Q: The target is a citramalate synthase sequence from Burkholderia, possibly a single domain: MDDEVCTTHTHVARPRVMQTTSERYRGIVHLHRIGEDPGTSEQYDTEGDFASDVEARDAARTLARRLLEEQIQGHEKAQGID

The starting binder is an antibody Fv: VH: QVQLQESGPGLVKPSETLSLTCTVSGGSISSSSYSWGWIRQPPGKGLEWIGSIYSSGNTDYNPSLKSRVTISVDTSKNQFSLKMNSMTAADTAVYYCARDLPLRPWPGVILRLNGFGYWGQGTLVTVSS VL: QSALTQPPSVSGAPGQRVAISCTGSSANIGAGYKVHWYQQLPRTAPKLLIYGNSKRFSGVPDRFSGSQSGTSASLVITGLQPEDEADYFCQSYDSSLSAYVFGTGTKVTVL

Co-folded model of the target and the binder:
């Protein structure tokens, strides 16, 4: 199931769903640069949980497209929480 | 601003269970934006991550300690706790609680950096008969 | 065995520059995991100084800077001050250990 991949010429994004409780799900994206080991992917989470895996996967796909299209490297340009 | 404070006994007998609590103030432990961790430091030595917990109750443990560690959260008291079984003299250390270091590259998204932004003052636990 | 190795000590006179290395491997820094640096003053908890390899945490003076290259990272203190005398630890994630890992620690002495 988890062979879904979105790719640009610079990055690979893998949208995934994580079950957080028996009834809650979270969207996740693993992101790495082309040429780096996929095991080093950085994890981006949606900031909320969803009631269904379908909703969580749709959110993960949306996040993956945003990461790839906007060329945002969050770990290098983001501000800390607080 | 968030503040963390460890509490629990300073002396534990060999083979007994350590129980520590971290009380969080100036912020909510219920926030899904953060995880909460326990780190220890033997006297005069380096730091060792024990484990972390999210507000959901999901946990992540150092594999070297996982068999004897349980971390739990009590959202009604704004606290999280550490239990460590089968204590030995090698477990003598200062124990810290801490909050992780997530970044928000834009609204609604959290990047996990595997670091610790805020720490409690620490509490010394001595394992001795 | 420590996944991140630091020199046990470095020293400098006030106003001088000191550098602290943090030597890792392909399982941690070399894999792309970010490096964070903590200052630990005597009898106190660690305080975050540098995160994400090179970004200063809130309230940290400009004389502290961090960098990463290959499998190693470095913390540089310029304009060394007496209050900088402390232990310094690097920290990252190690995929082979499935754990956060801290460096062996470096004592900075101001002469």
């Amino acid at each position: 199931m988890d062979d879904e991949v979105c790719t640009t010429h610079t990055h690979v994004a893998r949208p995934r769903v994580m079950q957080t409780t028996s009834e809650r799900y979270r969207g996740i994206v693993h992101l790495h640069r082309i040429g780096e080991d996929p095991g080093t992917s950085e994890q981006y989470d949606t900031e909320g949980d969803f009631a269904s895996d379908v909703e969580a996967r749709d959110a993960a796909r949306t996040l993956a497209r945003r990461l790839l299209e906007e060329q945002i490297q969050g770990h290098e340009k983001a501000q800390g929480i607080d | 601003q968030v503040q963390l404070q460890e509490s629990g006994p300073g002396l534990v007998k060999p083979s007994e269970t350590l129980s520590l609590t971290c009380t969080v103030s100036g912020g909510s432990i219920s926030s899904s934006s953060y995880s909460w961790g326990w780190i220890r430091q033997p006297p005069g030595k380096g730091l060792e991550w024990i484990g972390s917990i999210y507000s959901s109750g999901n946990t992540d443990y150092n594999p070297s300690l996982k068999s004897r560690v349980t971390i739990s959260v009590d959202t009604s008291k704004n606290q999280f706790s550490l239990k460590m079984n089968s204590m030995t003299a090698a477990d003598t250390a200062v124990y810290y609680c801490a909050r992780d270091l997530p970044l928000r590259p834009w609204p609604g998204v959290i990047l996990r950096l595997n670091g610790f932004g805020y720490w409690g003052q620490g509490t010394l636990v001595t394992v001795s008969s | 065995q420590s996944a991140l190795t630091q020199p046990p000590s470095v020293s400098g006179a006030p106003g001088q520059r000191v550098a602290i290395s943090c030597t890792g491997s392909s399982a941690n820094i070399g894999a792309g995991y970010k490096v964070h640096w903590y200052q630990q003053l005597p009898r106190t908890a660690p305080k975050l100084l540098i995160y994400g390899n090179s970004k200063r945490f809130s309230g940290v003076p400009d004389r502290f800077s961090g960098s990463q290259s290959g499998t190693s990272a470095s913390l540089v203190i310029t304009g060394l001050q007496p209050e900088d005398e402390a232990d310094y630890f690097c920290q990252s994630y190690d995929s082979s250990l499935s754990a956060y890992v801290f460096g062996t620690g470096t004592k900075v002495t101001v002469l």

Where do they meet?

A: The heavy chain's CDR-H3 loop runs along the target's strand from E42 to T46, reaching E47, the helix bearing L63, R66 and L67, and the tail ending in D82. Binder residues carry H: or L: for heavy or light chain, numbered sequentially along each; target residues have no prefix. All structures and outcomes here are computed predictions, untested by experiment. Each candidate is compared with the reference, the best design so far.

Q: With H:I110N and H:Y118D, what would you anticipate for binding?

A: A large predicted decline, with no reliable pose. In the reference, H:I110 hydrogen-bonds to D45 backbone to backbone and packs against E47, while H:Y118 grazes D82. Asparagine may pack poorly, and aspartate could repel D82.

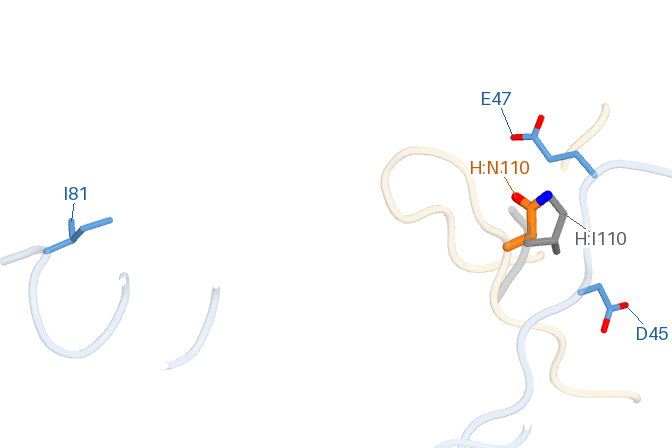
H:I110N near D45, E47 and I81, with the old side chain gray, the new one orange and target residues blue. Throughout, dashed lines are the polar contacts of just the one model drawn; a bond that most other predictions lack is treated as absent in the text.

Q: How does a candidate with H:P105I and H:R112T compare?

A: It is predicted to bind far more weakly, and its placement is uncertain. H:P105 rests on Y44 and G74, and H:R112 forms a salt bridge with D45. Threonine cannot supply that charge, and losing proline may loosen the loop.

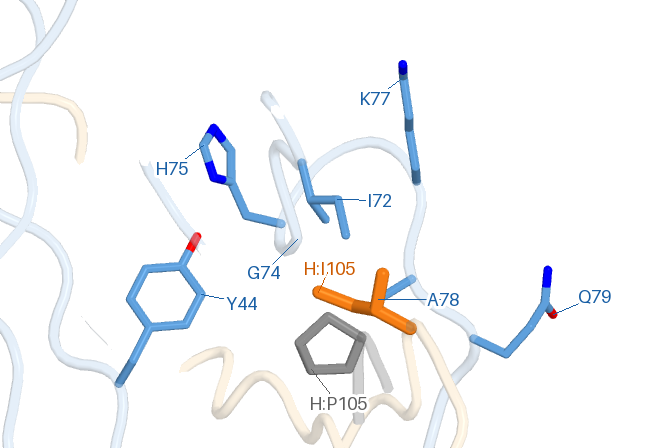
H:P105I overlaid on the reference pose near Y44, G74 and H75.

Q: Do H:S33N and H:S55Y disrupt association?

A: No, predicted association improves. H:N33 gives up serine's hydrogen bond to E47, but H:Y55 reaches T20, where serine had no steady contact. H:S32 also gains hydrogen bonds to R26, and H:I110 packs against I81. The broader footprint may explain the gain, and both substitutions enter the reference.

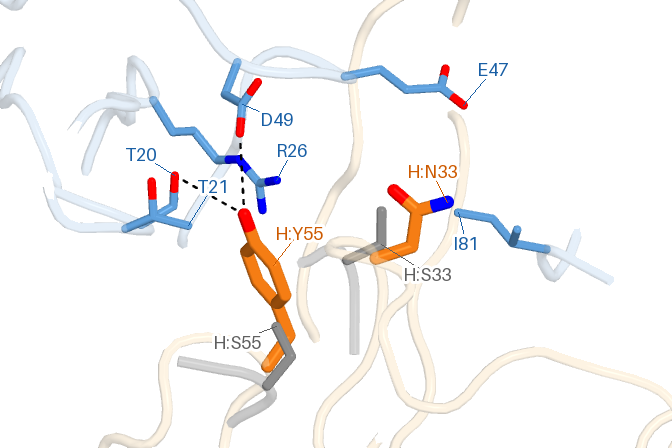
H:S55Y and H:S33N near T20, R26 and E47, with the old binder overlaid on the new pose.

Q: Do H:Y34S, H:L111D and L:Y51S improve recognition?

A: No, predicted recognition worsens sharply, leaving no dependable pose. H:Y34 lies against I81, H:L111 against E42, Y44 and H75, and L:Y51 just brushes A78. The serines remove aromatic surface, and aspartate would put a negative charge beside E42.

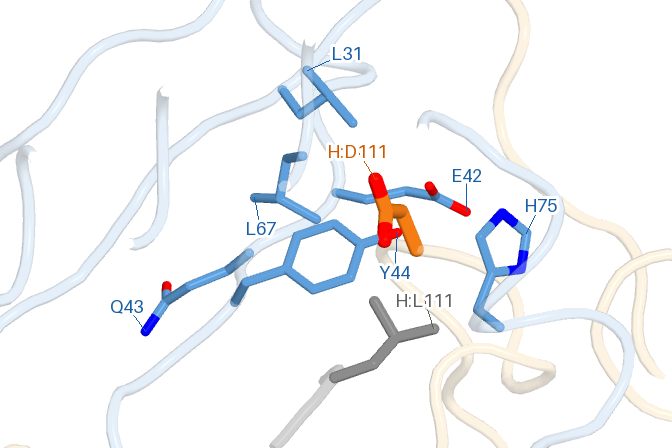
H:L111D overlaid on the reference pose near E42, Y44 and H75.

Q: What would you expect from H:R99K with H:P105L?

A: A steep predicted decline, without a settled pose. H:R99 only skims D82, and lysine keeps its charge. H:P105 nestles against Y44, H75 and A78, so losing its rigid ring is the likelier cause, though neither substitution appears alone.

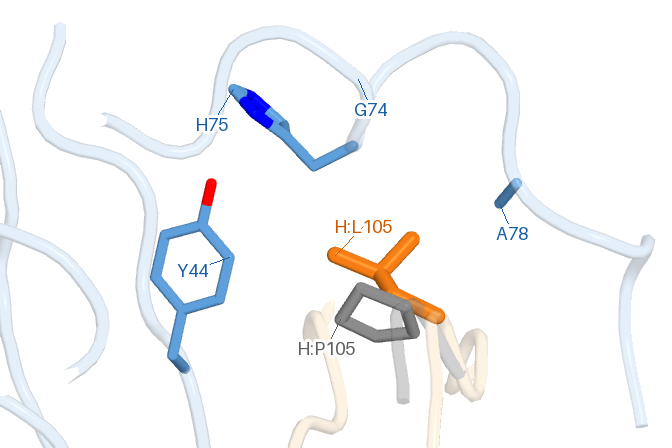
H:P105L near Y44, G74, H75 and A78.

Q: Describe binding with H:P102Y, H:W106V and H:V109E.

A: It is predicted to be weaker, and the pose differs. Position H:102 moves from I81 to M18, I28, H30 and Q43. H:W106 covered R66, L67 and G74, whereas valine meets D3. H:V109 sat on Y44 and L63, whereas glutamate pairs with R14 and R16. These new contacts apparently cannot replace the original hydrophobic packing.

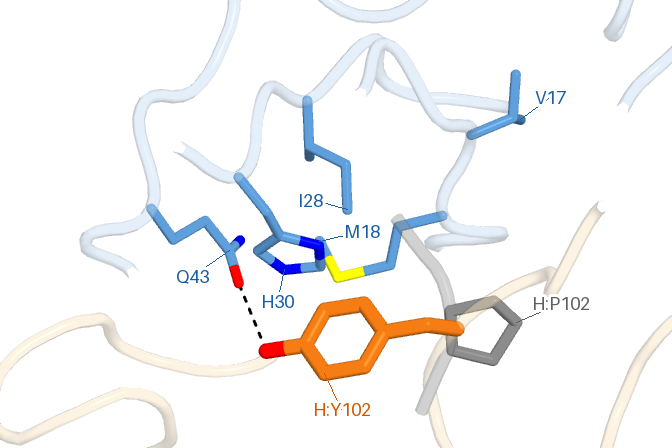
H:P102Y near M18, I28, H30 and Q43, with the old binder overlaid on the new pose.

Q: Is association disrupted by H:S32E and L:G32N?

A: Yes, severely, in the prediction. H:E32 keeps the backbone hydrogen bond to R26 but loses serine's other one, and lies against G48, close to D49. Repulsion from D49 is a plausible cause. Position L:32 makes only glancing contact before and after.

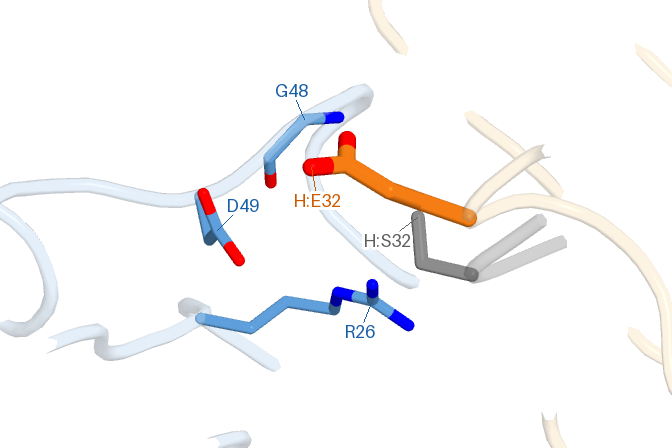
H:S32E near R26, G48 and D49.

Q: Do H:Y55S, H:L103G and H:R104N give better recognition?

A: No, modelled recognition is far worse, and no pose is convincing. The substitutions remove the side chains through which H:Y55 meets T20, H:L103 covers A78 and Q79, and H:R104 pairs with E47 and leans on I81. Any of these losses could matter.

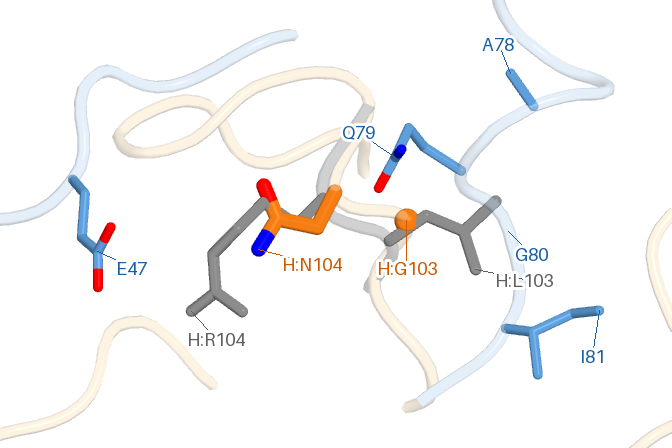
H:R104N and H:L103G near E47, A78, Q79 and I81.

Q: What do you anticipate for H:G108R, H:I110K and L:Y33Q?

A: A large drop in predicted binding, with the pose unresolved. H:G108 and H:I110 make backbone hydrogen bonds with E47 and D45, and L:Y33 rests on G39 and T40. Positive charge might seem suited to these acidic neighbours, but long side chains may disturb the close backbone pairing.

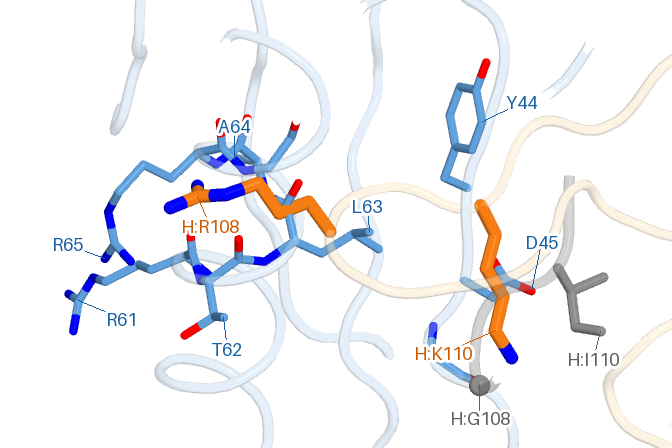
H:I110K and H:G108R overlaid on the reference pose near Y44, D45, T46 and L63.

Q: How does the candidate with H:G108V and L:K34P bind?

A: Far more weakly, the prediction says, with no trustworthy placement. Branched valine may not allow the backbone shape with which H:G108 bonds to E47. L:K34 hardly reaches E42, but proline could distort its loop.

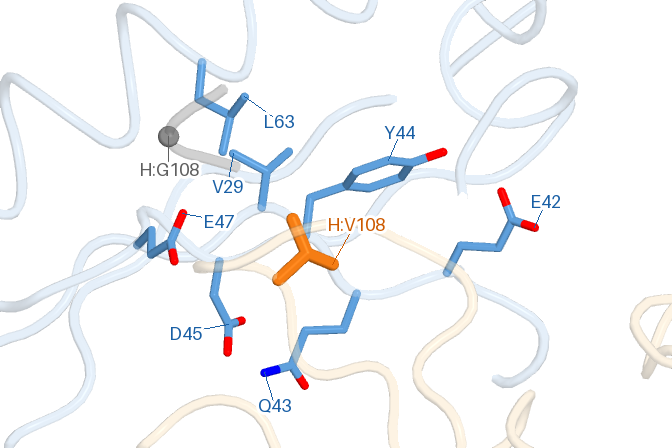
H:G108V overlaid on the reference pose near Y44, D45 and E47.

Q: Do H:S32V, H:I110L and H:L111K disrupt association?

A: No, association is predicted to strengthen. H:K111 still packs against E42 and Y44, and adds salt bridges with E42 and E76. H:L110 preserves isoleucine's contacts with D45, E47 and I81, while H:V32 trades one hydrogen bond to R26 for packing. Lysine between two acids is the most apparent explanation, although it is not isolated. All three carry forward.

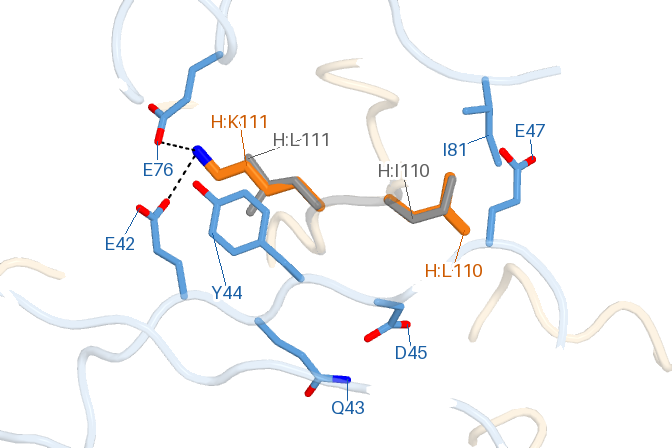
H:I110L and H:L111K near E42, Y44, D45, E47 and E76.

Q: Does recognition improve with H:W106R and H:V109L?

A: No, it is predicted to worsen greatly, and the pose becomes uncertain. H:W106 lies on R66 and L67, where arginine would face a like charge. H:V109 fits against Y44 and L63, where even leucine might be too large.

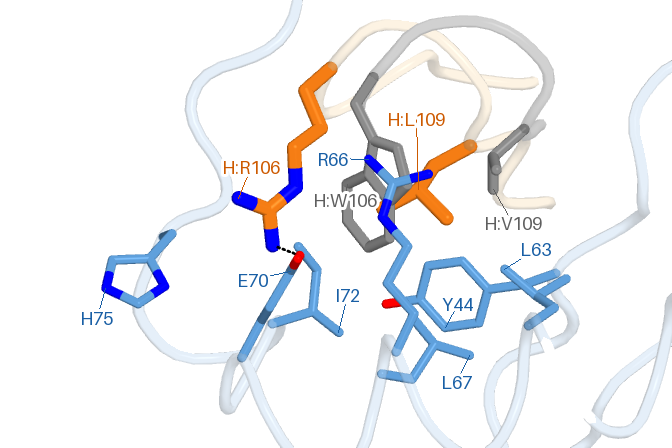
H:V109L and H:W106R near Y44, L63, R66 and L67.

Q: What should follow from H:R99L, H:Y118K and L:F57L?

A: A predicted improvement. H:L99 gives up arginine's salt bridge with D82, but H:K118 forms one where tyrosine merely packed. L:L57 now grazes A78. H:V2 also reaches D82 and H:K111 hydrogen-bonds to Y44, although H:V32 leaves R26 and H:Y55 leaves T20. D82 may be better served from its new partner's position. This candidate becomes the reference.

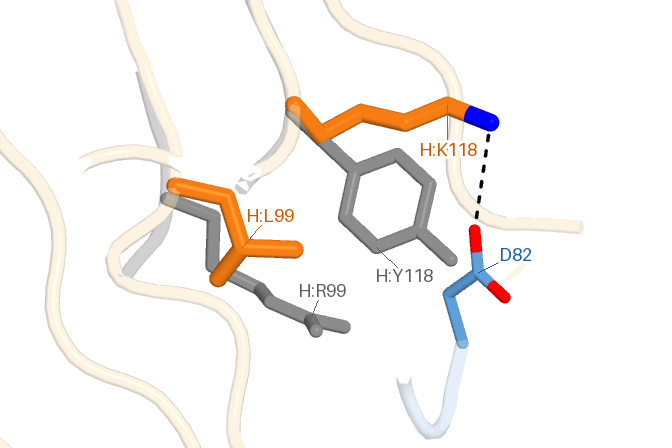
H:Y118K and H:R99L near D82, with the old binder overlaid on the new pose.

Q: How do H:G108Q, H:K118Y and L:Y33H compare with that reference?

A: Predicted binding is much weaker. H:Q108 keeps the backbone bond to E47, but restoring tyrosine at H:118 removes the D82 salt bridge, and L:H33 retains T40 while losing G39. The backbone bond from H:P102 to I81 also disappears, suggesting a looser hold on the tail.

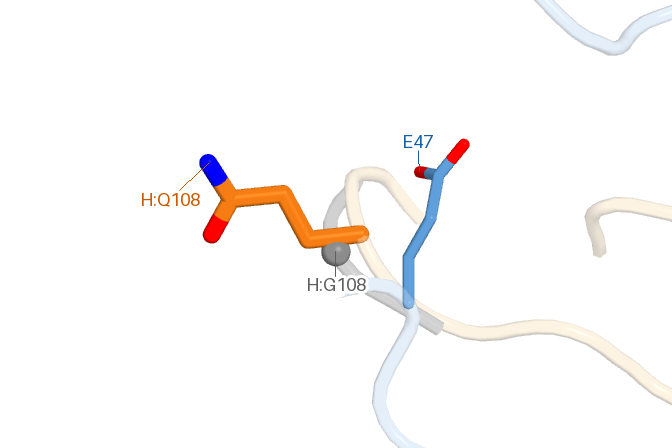
H:G108Q beside E47.

Q: Do H:R104Y, H:P105W and L:Y51V disrupt association?

A: Yes, predicted association weakens and the pose shifts. H:W105 spreads from proline's contact with E76 onto Y44, I72 and H75. However, H:Y104 only packs against E47, losing the salt bridge and the contacts with Q79 and I81, while L:V51 loses tyrosine's hold on E76 and A78. The added bulk does not seem to compensate.

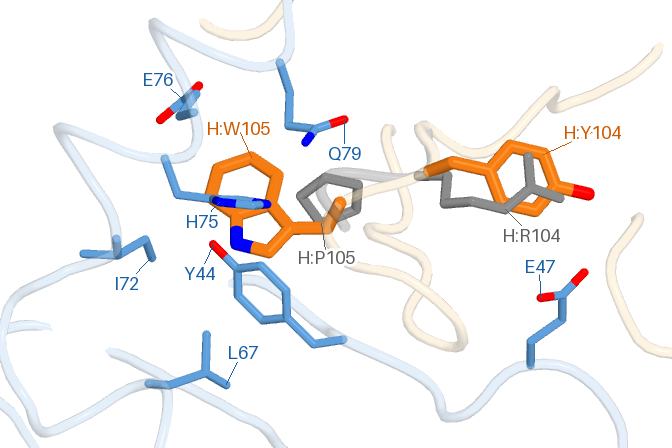
H:P105W and H:R104Y near Y44, E47, H75 and E76.

Q: Is recognition improved by H:G108Q, H:L110I and L:Y33H?

A: No, computed recognition is much worse. The backbone bonds to E47 and D45 survive, but H:I110 misses I81 and L:H33 again misses G39. These small changes do not readily explain so large a drop. H:G108Q and L:Y33H have now fared badly together twice, which casts suspicion on the pair without separating them.

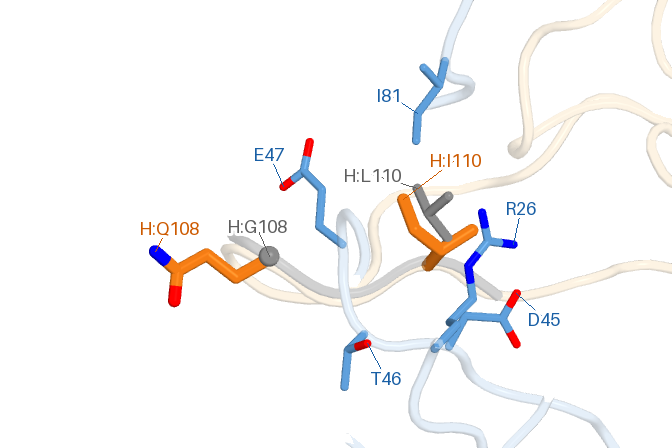
H:L110I and H:G108Q near D45, E47 and I81.

Q: What would you anticipate with H:Y55E, H:R112L and L:Y33I?

A: A large predicted decline, with no credible pose. Ring packing by H:Y55 on M18 and by L:Y33 on G39 and T40 is given up. Leucine also cannot reproduce the salt bridge from H:R112 to D45, which may outweigh any relief from arginine's closeness to R26.

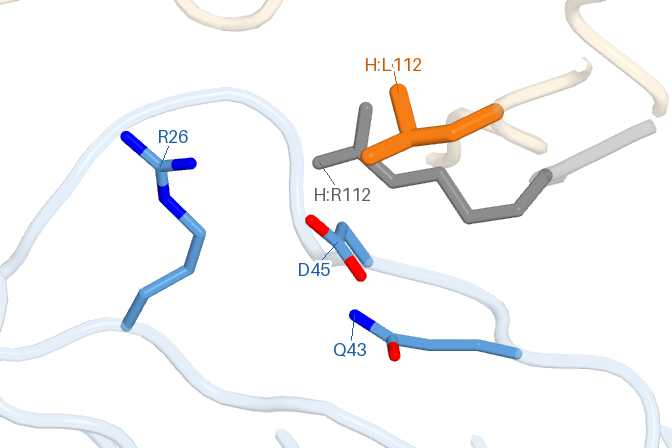
H:R112L near R26, Q43 and D45.

Q: Describe binding with H:L103F, H:G108S and L:K55D.

A: It is predicted to be far weaker, and placement is unreliable. Phenylalanine may crowd A78, where H:L103 sits, and serine may restrict the H:G108 backbone beside E47. Aspartate would also face E76, against which L:K55 packs.

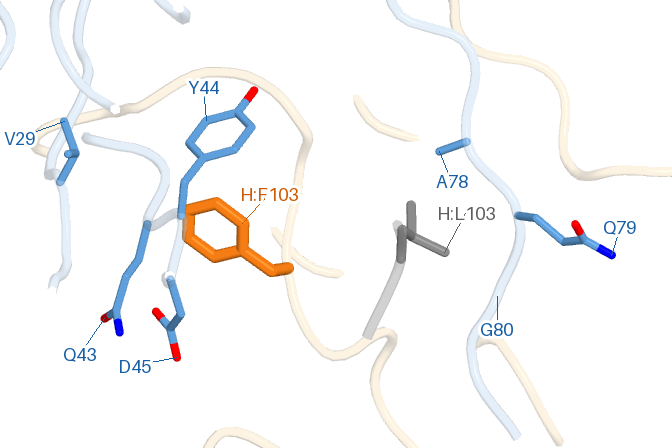
H:L103F overlaid on the reference pose near A78, Q79 and G80.

Q: Which design is best overall?

A: The one carrying H:S32V, H:S33N, H:S55Y, H:R99L, H:I110L, H:L111K, H:Y118K and L:F57L. It is predicted to bind far better than the start, with a confidently modelled interface.

Its sequence is: VH: QVQLQESGPGLVKPSETLSLTCTVSGGSISSVNYSWGWIRQPPGKGLEWIGSIYYSGNTDYNPSLKSRVTISVDTSKNQFSLKMNSMTAADTAVYYCALDLPLRPWPGVLKRLNGFGKWGQGTLVTVSS VL: QSALTQPPSVSGAPGQRVAISCTGSSANIGAGYKVHWYQQLPRTAPKLLIYGNSKRLSGVPDRFSGSQSGTSASLVITGLQPEDEADYFCQSYDSSLSAYVFGTGTKVTVL

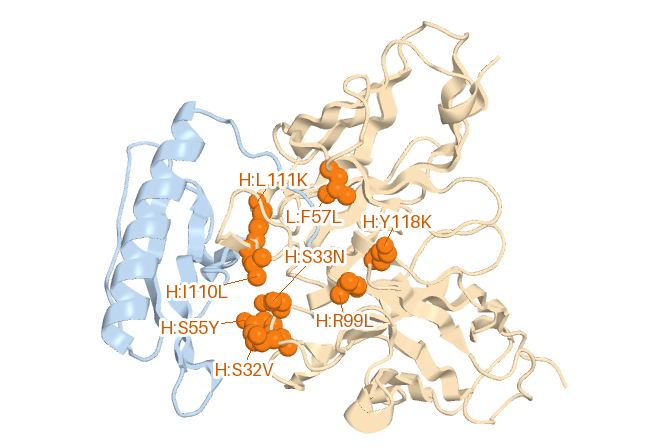
The final complex, with the target pale blue, the binder pale orange and side chains that differ from the start as orange spheres.

Q: What does this target want from a binder?

A: The predictions favor a CDR-H3 whose backbone pairs with E47, D45 and Q43 through H:G108, H:L110 and H:R112, and with I81 and Q79 through H:P102 and H:R104. They favor positive side chains facing particular acids: H:R104 at E47, H:K111 between E42 and E76, H:R112 at D45 and H:K118 at D82.

Favored packing comes from H:W106 on the helix, compact H:V109 against Y44 and L63, and leucine or isoleucine at H:110, supported by H:L103 and tyrosines at H:55, L:33 and L:51. Every candidate replacing H:G108 or H:P105 fared worse, so both are worth keeping. The predictions also discourage acids beside E42, D49, E76 or D82, and polar or charged replacements at H:106, H:109 and H:110. Because substitutions always came in groups, each single-position preference remains an inference.